# A nanobody against a T9SS type A sorting domain-containing protein

Target sequence: MRTTIQPSHNTTSIAGIYPNPFNSTTMLELNLAHSGYVQVTIVNVLGREVSRPVASWHQRGTQRLMIDADYLPAGIYFVRVVTGDGFSQVRKILLLP

Starting nanobody: QVQLVESGGGLVQAGGSLRLSCAASGATFIPDAMTWFRQAPGKEREFVAAVDDDGGIATYLPSVKGRFTISRDNAKNTVYLQMSSLKPEDTAVYYCGGVDLTPSGLPGLYFYWGQGTQVTVSS

A model of the two together, with the target as the first chain:
Amino acid sequence: MRTTIQPSHNTTSIAGIYPNPFNSTTMLELNLAHSGYVQVTIVNVLGREVSRPVASWHQRGTQRLMIDADYLPAGIYFVRVVTGDGFSQVRKILLLP
Amino acid sequence: QVQLVESGGGLVQAGGSLRLSCAASGATFIPDAMTWFRQAPGKEREFVAAVDDDGGIATYLPSVKGRFTISRDNAKNTVYLQMSSLKPEDTAVYYCGGVDLTPSGLPGLYFYWGQGTQVTVSS
């Protein structure tokens, strides 16, 4: 008897960024398909990188990565996530006062 | 192609008010953020204000907070900057900008801006 449901694919994805909106810190939940380099940068509304909270090797699987924005003014920001397997996505985050 | 056209600039005495408008043409989408920034001669571009896509979050340069209000009317594809208690140091060309997330390309963000409108505040 077979009752296991196989995943349809094994790809890197952002499961979420929460809380959002947030005060000072939030968490990126990343499903990393392949162990490798992960870069997370924060970009402001003028297109300038203002923080790089993650730039290191991570094991495949669910990764919970802290984004500390305590030194940034309240405002609208964009989080860019790039991984060694070619994943690249951006999410809007809202930093509260 | 999206074009942003700023209007409402001019000459005003210190303590006065102006309302800047920024109309988008050639597009029917709602940018993820709209911004105002300014540049005086010989100075770097300076952030003034930003508002998110539904107007729920607005942020300001500290020196203009309480004097300037950004707002947007998505039905008209227009963003506004209401300026009050103007000071000579507010003199600059004011630019409206937009930021879009896009599925194409890295970094996955498009930034665009208009040609600007001059604001001159005399003492």

The target is a bacterial T9SS type A sorting domain-containing protein, possibly just one domain of it. The site is a largely hydrophobic strand surface, including target V43, I76, F78, V90 and L94, bordered by charged K92 and a loop bearing V45, L46 and G47. The nanobody starts with its framework against that loop, CDR1 and CDR2 around target I76, and CDR3 over target F78.

All structures are modelled, and every verdict on binding comes from a computed interface, not a measurement. Numbering is sequential along each chain, with no antibody scheme. Each round mutates the template, the best nanobody so far, and is compared with it.

## Round 1: D52M/I57V/T59L

With D52M/I57V/T59L, predicted binding is greatly reduced. In the template, these CDR2 residues rest on target I76, L94 and G75, respectively. The mutant cannot be placed reliably on the target, so there are no new contacts to interpret and no single mutation to blame.

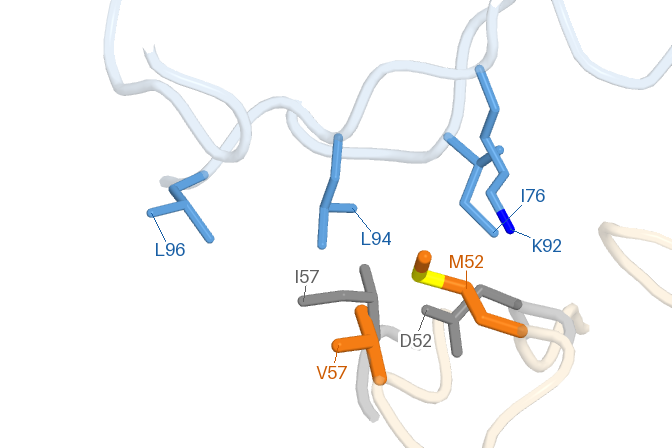
D52M and I57V near target I76, K92, L94 and L96, with old side chains gray, new ones orange and target residues blue. Each close-up shows one of several predicted models, with close polar atoms joined by dashes; only those that persist from model to model count as bonds in the text.

## Round 2: P31F/P103T

P31F/P103T improves predicted binding, and the pair enters the template. Neither position 31 in CDR1 nor 103 in CDR3 touches the target consistently, before or after. Replacing prolines may let the loops settle differently, but the contacts do not explain the gain.

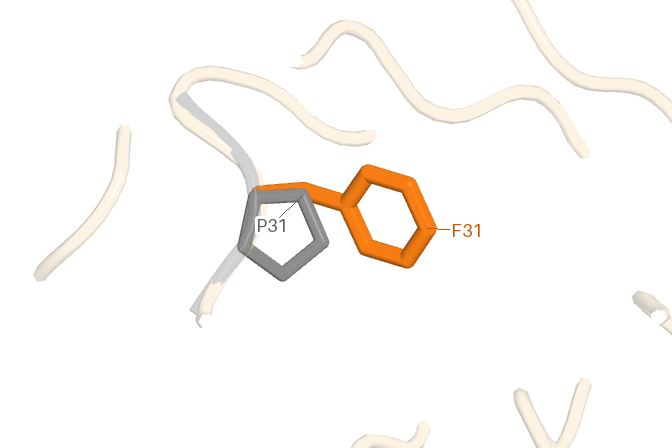
P31F, with no target residue close enough to be drawn.

## Round 3: T35S/D52G/I57T

After T35S/D52G/I57T, predicted binding is reduced. In CDR1, serine only grazes target V45, where threonine fitted closely. In CDR2, glycine nearly loses target I76, while T57 stays on target L94. Trimming side chains probably loosens the fit against these hydrophobic groups, though the effects cannot be separated.

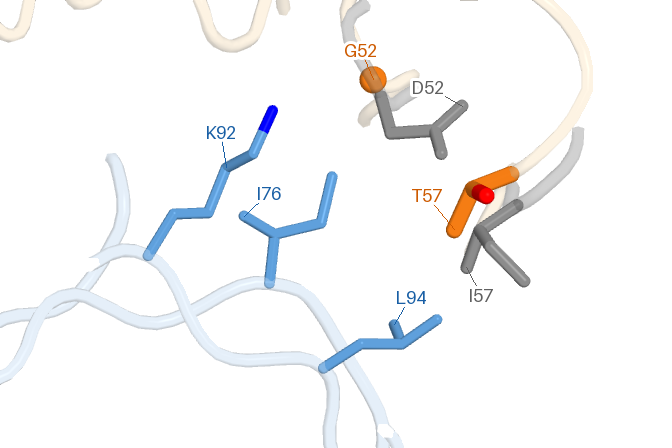
I57T and D52G near target I76, K92 and L94.

## Round 4: A33V

A33V yields improved predicted binding and is carried forward. Alanine in CDR1 touches target I76; valine, with two more methyl groups, also reaches target F78. Binder D32 loses its backbone hydrogen bond to target K92, D53 loses its salt bridge to the same lysine, and V99 leaves target V45. Filling the hydrophobic space apparently outweighs these losses.

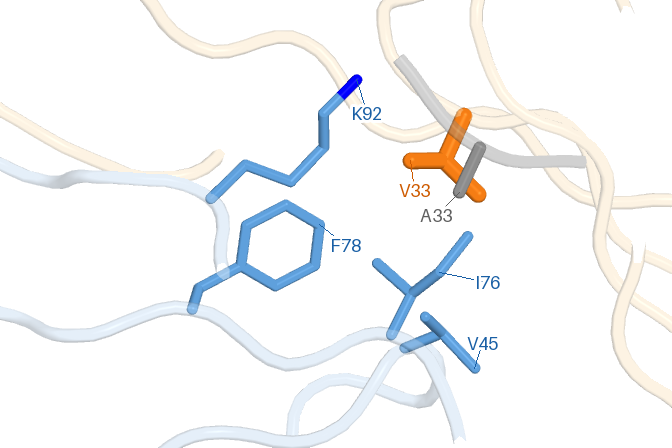
A33V with target V45, I76, F78 and K92.

## Round 5: L109F

L109F reduces predicted binding. The CDR3 leucine nestles among target V43, F78 and V90, whereas phenylalanine keeps the valines but loses F78. A broad, rigid ring seems to fit this space less well than a branched aliphatic chain.

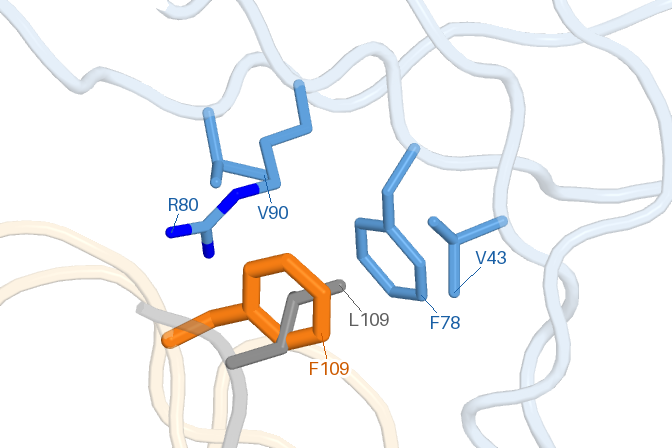
L109F with target V43, F78, R80 and V90.

## Round 6: T59G

For T59G, predicted binding is sharply reduced. The CDR2 threonine lies against target G75, whose lack of a side chain allows a close approach. Glycine makes no lasting contact, and the nanobody shifts on the target. Threonine may therefore help set its orientation, although added backbone flexibility could also matter.

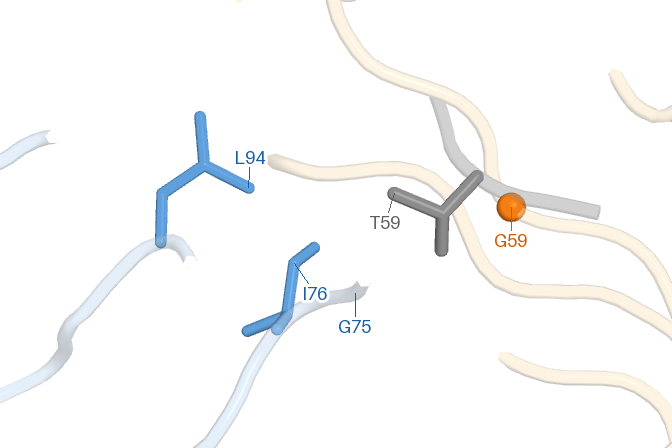
T59G with target G75, I76 and L94.

## Round 7: A50P/I57L/T59R

A50P/I57L/T59R leaves predicted binding much reduced. In CDR2, proline reaches target I76, where alanine had no stable contact. Position 57 gives up target I76 and only brushes L94, while arginine lies on target A74 instead of G75. Binder D52 gains a salt bridge to target K92, to no net benefit. The loss of T59 is a plausible cause, but proline could also distort the backbone.

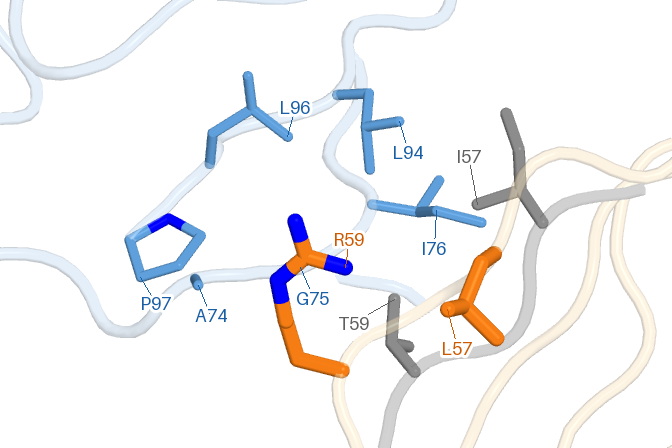
T59R and I57L near target A74, G75, I76, L94, L96 and P97.

## Round 8: V99T

With V99T, predicted binding is essentially unchanged, and the template keeps valine. Both CDR3 side chains touch target F78, which binder F111 now meets as well. Threonine has nearly the shape of valine, suggesting that this position tolerates a hydroxyl when the shape is preserved.

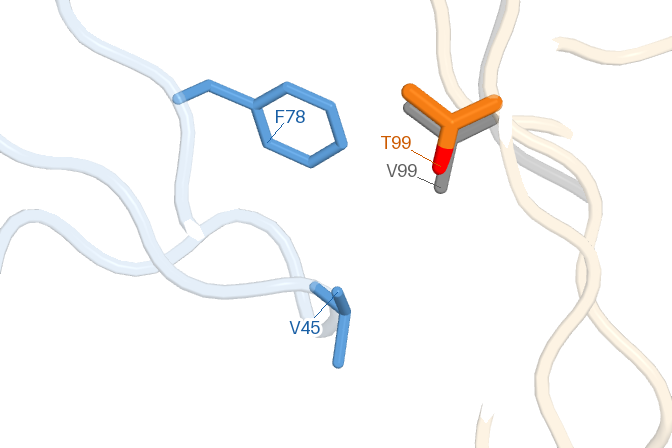
V99T with target V45 and F78.

## Round 9: D54S/D100H/L101I

Predicted binding is improved by D54S/D100H/L101I, which becomes the new template. Positions 54 in CDR2 and 100 in CDR3 make no persistent target contact in either form, and I101 covers target F78 and V90 as leucine did.

The differences appear nearby. Binder D53 regains its salt bridge to target K92, T103 forms a backbone hydrogen bond to target Q89, and L106 settles on target S88. Removing two negative charges or moving a side-chain branch may reposition the loops, but no one mutation can take the credit.

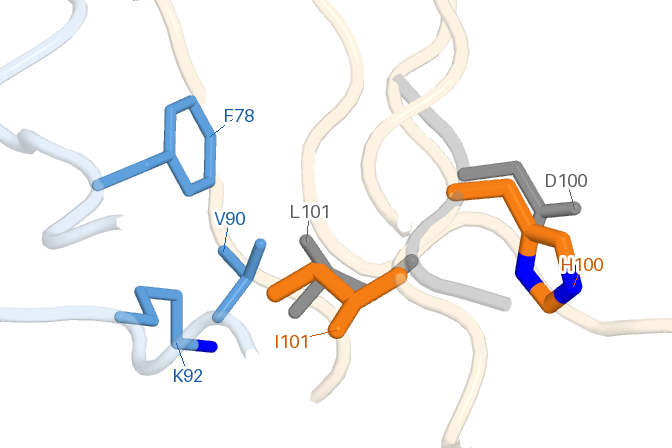
L101I and D100H near target F78, V90 and K92.

## Round 10: I57V

I57V leaves predicted binding about the same and is not kept. The shorter CDR2 side chain still reaches target L94, so isoleucine's extra carbon appears dispensable. Framework R45 also comes close to target R48, a pairing of like charges with no evident net cost.

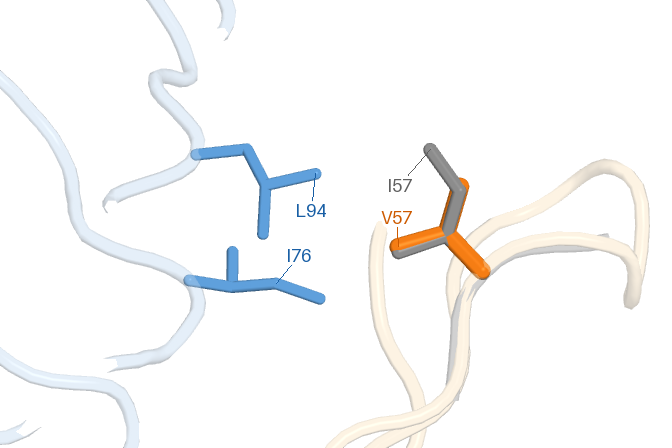
I57V with target I76 and L94.

## Round 11: I57L/P107Y

The pair I57L/P107Y gives reduced predicted binding. Leucine holds target L94 and adds I76. In CDR3, proline only skims target R80, S88 and V90, whereas Y107 makes a backbone hydrogen bond to R80. However, the binder loses the T103 bond to target Q89 and the L106 contact with target S88. Proline may support the loop shape behind those contacts, though its replacement is not tested alone.

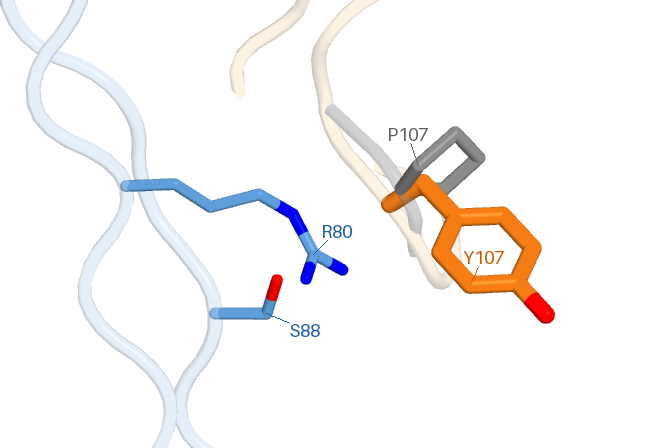
P107Y with target R80 and S88.

## Round 12: L109V

Under L109V, predicted binding is reduced. Valine keeps target V90 but falls short of V43 and F78, and binder L106 slips off target S88. Since both a larger and a smaller hydrophobic residue lose target F78, this CDR3 position seems to depend on leucine's particular length and shape.

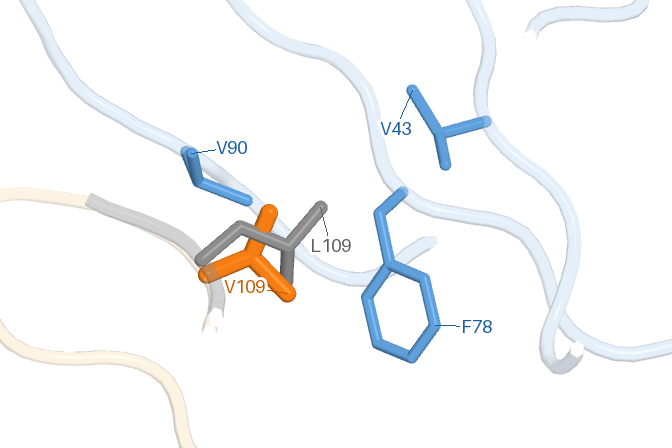
L109V with target V43, F78 and V90.

## Round 13: I57V/L106Y

I57V/L106Y makes no appreciable difference to predicted binding, and the template stands. V57 again holds target L94. In CDR3, tyrosine retains leucine's contact with target S88 and extends to V82, but the wider coverage brings no net gain.

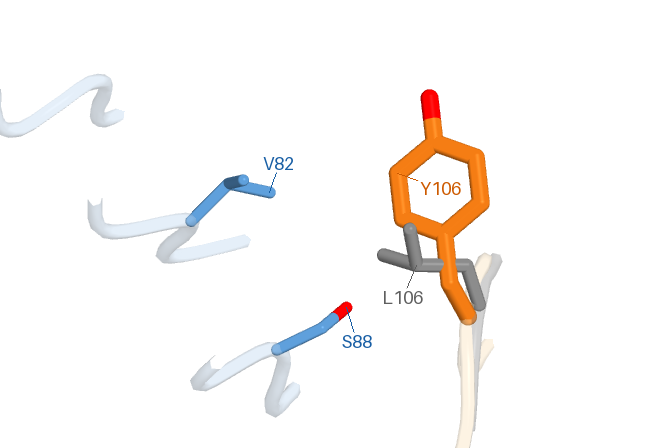
L106Y with target V82 and S88.

## Round 14: L106Y

With L106Y alone, predicted binding is again effectively unchanged, so leucine stays. The ring once more spans target S88 and V82. The previous result is thus unlikely to conceal opposing effects, and this edge of the site seems to accept either side chain.

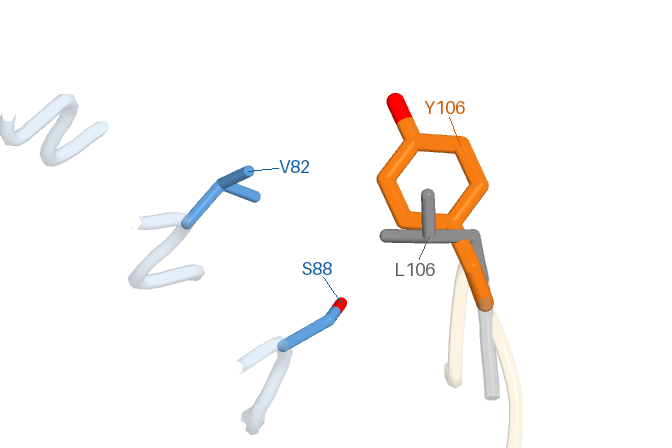
L106Y on its own, with target V82 and S88.

## Round 15: D53E/I57L/G108Y

Predicted binding is strongly reduced by D53E/I57L/G108Y. The CDR2 contacts survive, with E53 paired to target K92 and L57 on target L94. In CDR3, G108 lies lightly against target V90, whereas tyrosine meets S88. Binder T103, L106 and F111 lose target Q89, S88 and V43, respectively. A bulky ring in place of glycine plausibly disturbs the loop, but the other mutations may contribute.

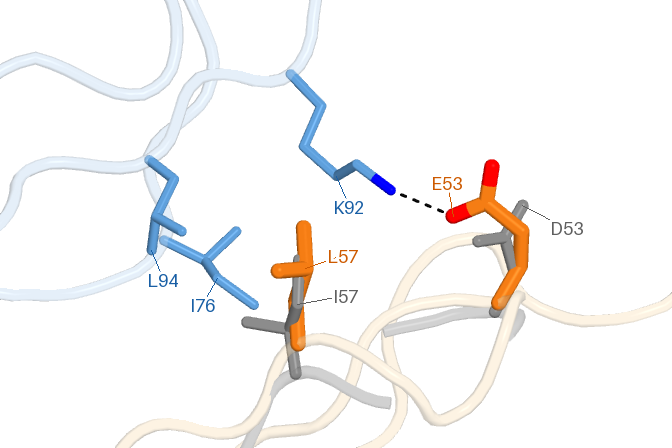
I57L and D53E near target I76, K92 and L94.

## Round 16: T35E

T35E results in reduced predicted binding. Glutamate still touches target V45, but brings a charge beside a hydrophobic group, where shedding water is likely to be costly. Binder D32 recovers its backbone hydrogen bond to target K92, while T103 and L106 lose their hold on target Q89 and S88.

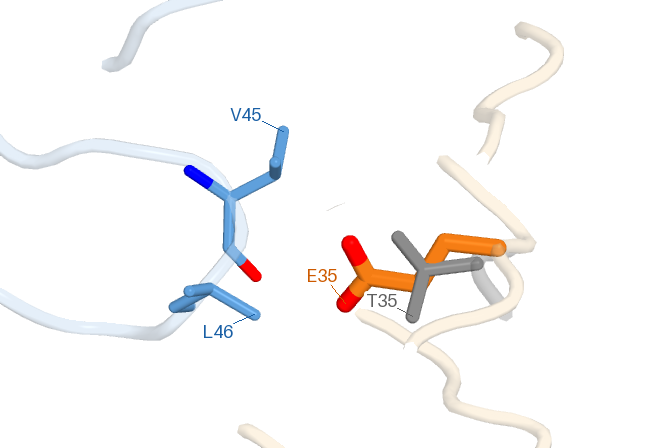
T35E with target V45 and L46.

## Round 17: F111Q

With F111Q, predicted binding is severely reduced. The CDR3 phenylalanine sits among target V43, V45, L46, G47 and F78, linking the loop to the strands. Polar glutamine holds none of them, and the nanobody moves. Binder T35, T59 and L106 lose target V45, G75 and S88, while D32, F47 and D52 find new contacts with target K92, L46 and L94. The ring appears to anchor the whole arrangement.

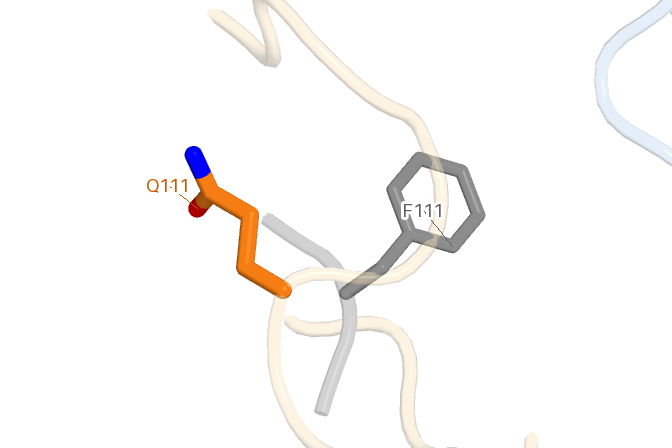
F111Q, with the old binder overlaid on the new pose and no target residue close enough to be drawn.

## What the predictions favor

The best design is the template from round 9, carrying P31F/A33V/D54S/D100H/L101I/P103T. Its predicted binding is greatly improved over the start, and its interface is modelled with confidence.

Final nanobody: QVQLVESGGGLVQAGGSLRLSCAASGATFIFDVMTWFRQAPGKEREFVAAVDDSGGIATYLPSVKGRFTISRDNAKNTVYLQMSSLKPEDTAVYYCGGVHITTSGLPGLYFYWGQGTQVTVSS

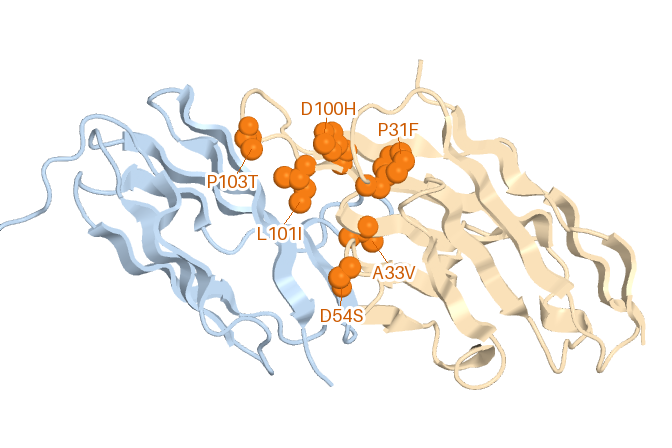
The final complex, with the target pale blue, the binder pale orange and side chains that differ from the start shown as orange spheres.

The predictions favor a closely fitted hydrophobic core around target F78. On the binder, this means an aromatic ring at 111, leucine at 109, valine at 33 and a branched aliphatic residue at 101. Target V45 and L46 are covered by binder T35, F37 and F47, while T59 suits the close approach to target G75.

At the rim, the best model pairs binder D53 with target K92 and has a backbone hydrogen bond from T103 to target Q89, although an added polar contact does not guarantee better predicted binding. There is latitude for isoleucine or valine at binder position 57, valine or threonine at 99, and leucine or tyrosine at 106.

The predictions argue against glutamine at 111, a larger or smaller residue at 109, an acidic side chain at 35 and loss of the threonine at 59. Bulky replacements for binder P107 and G108 also look unfavorable, though that evidence comes only from combined mutations.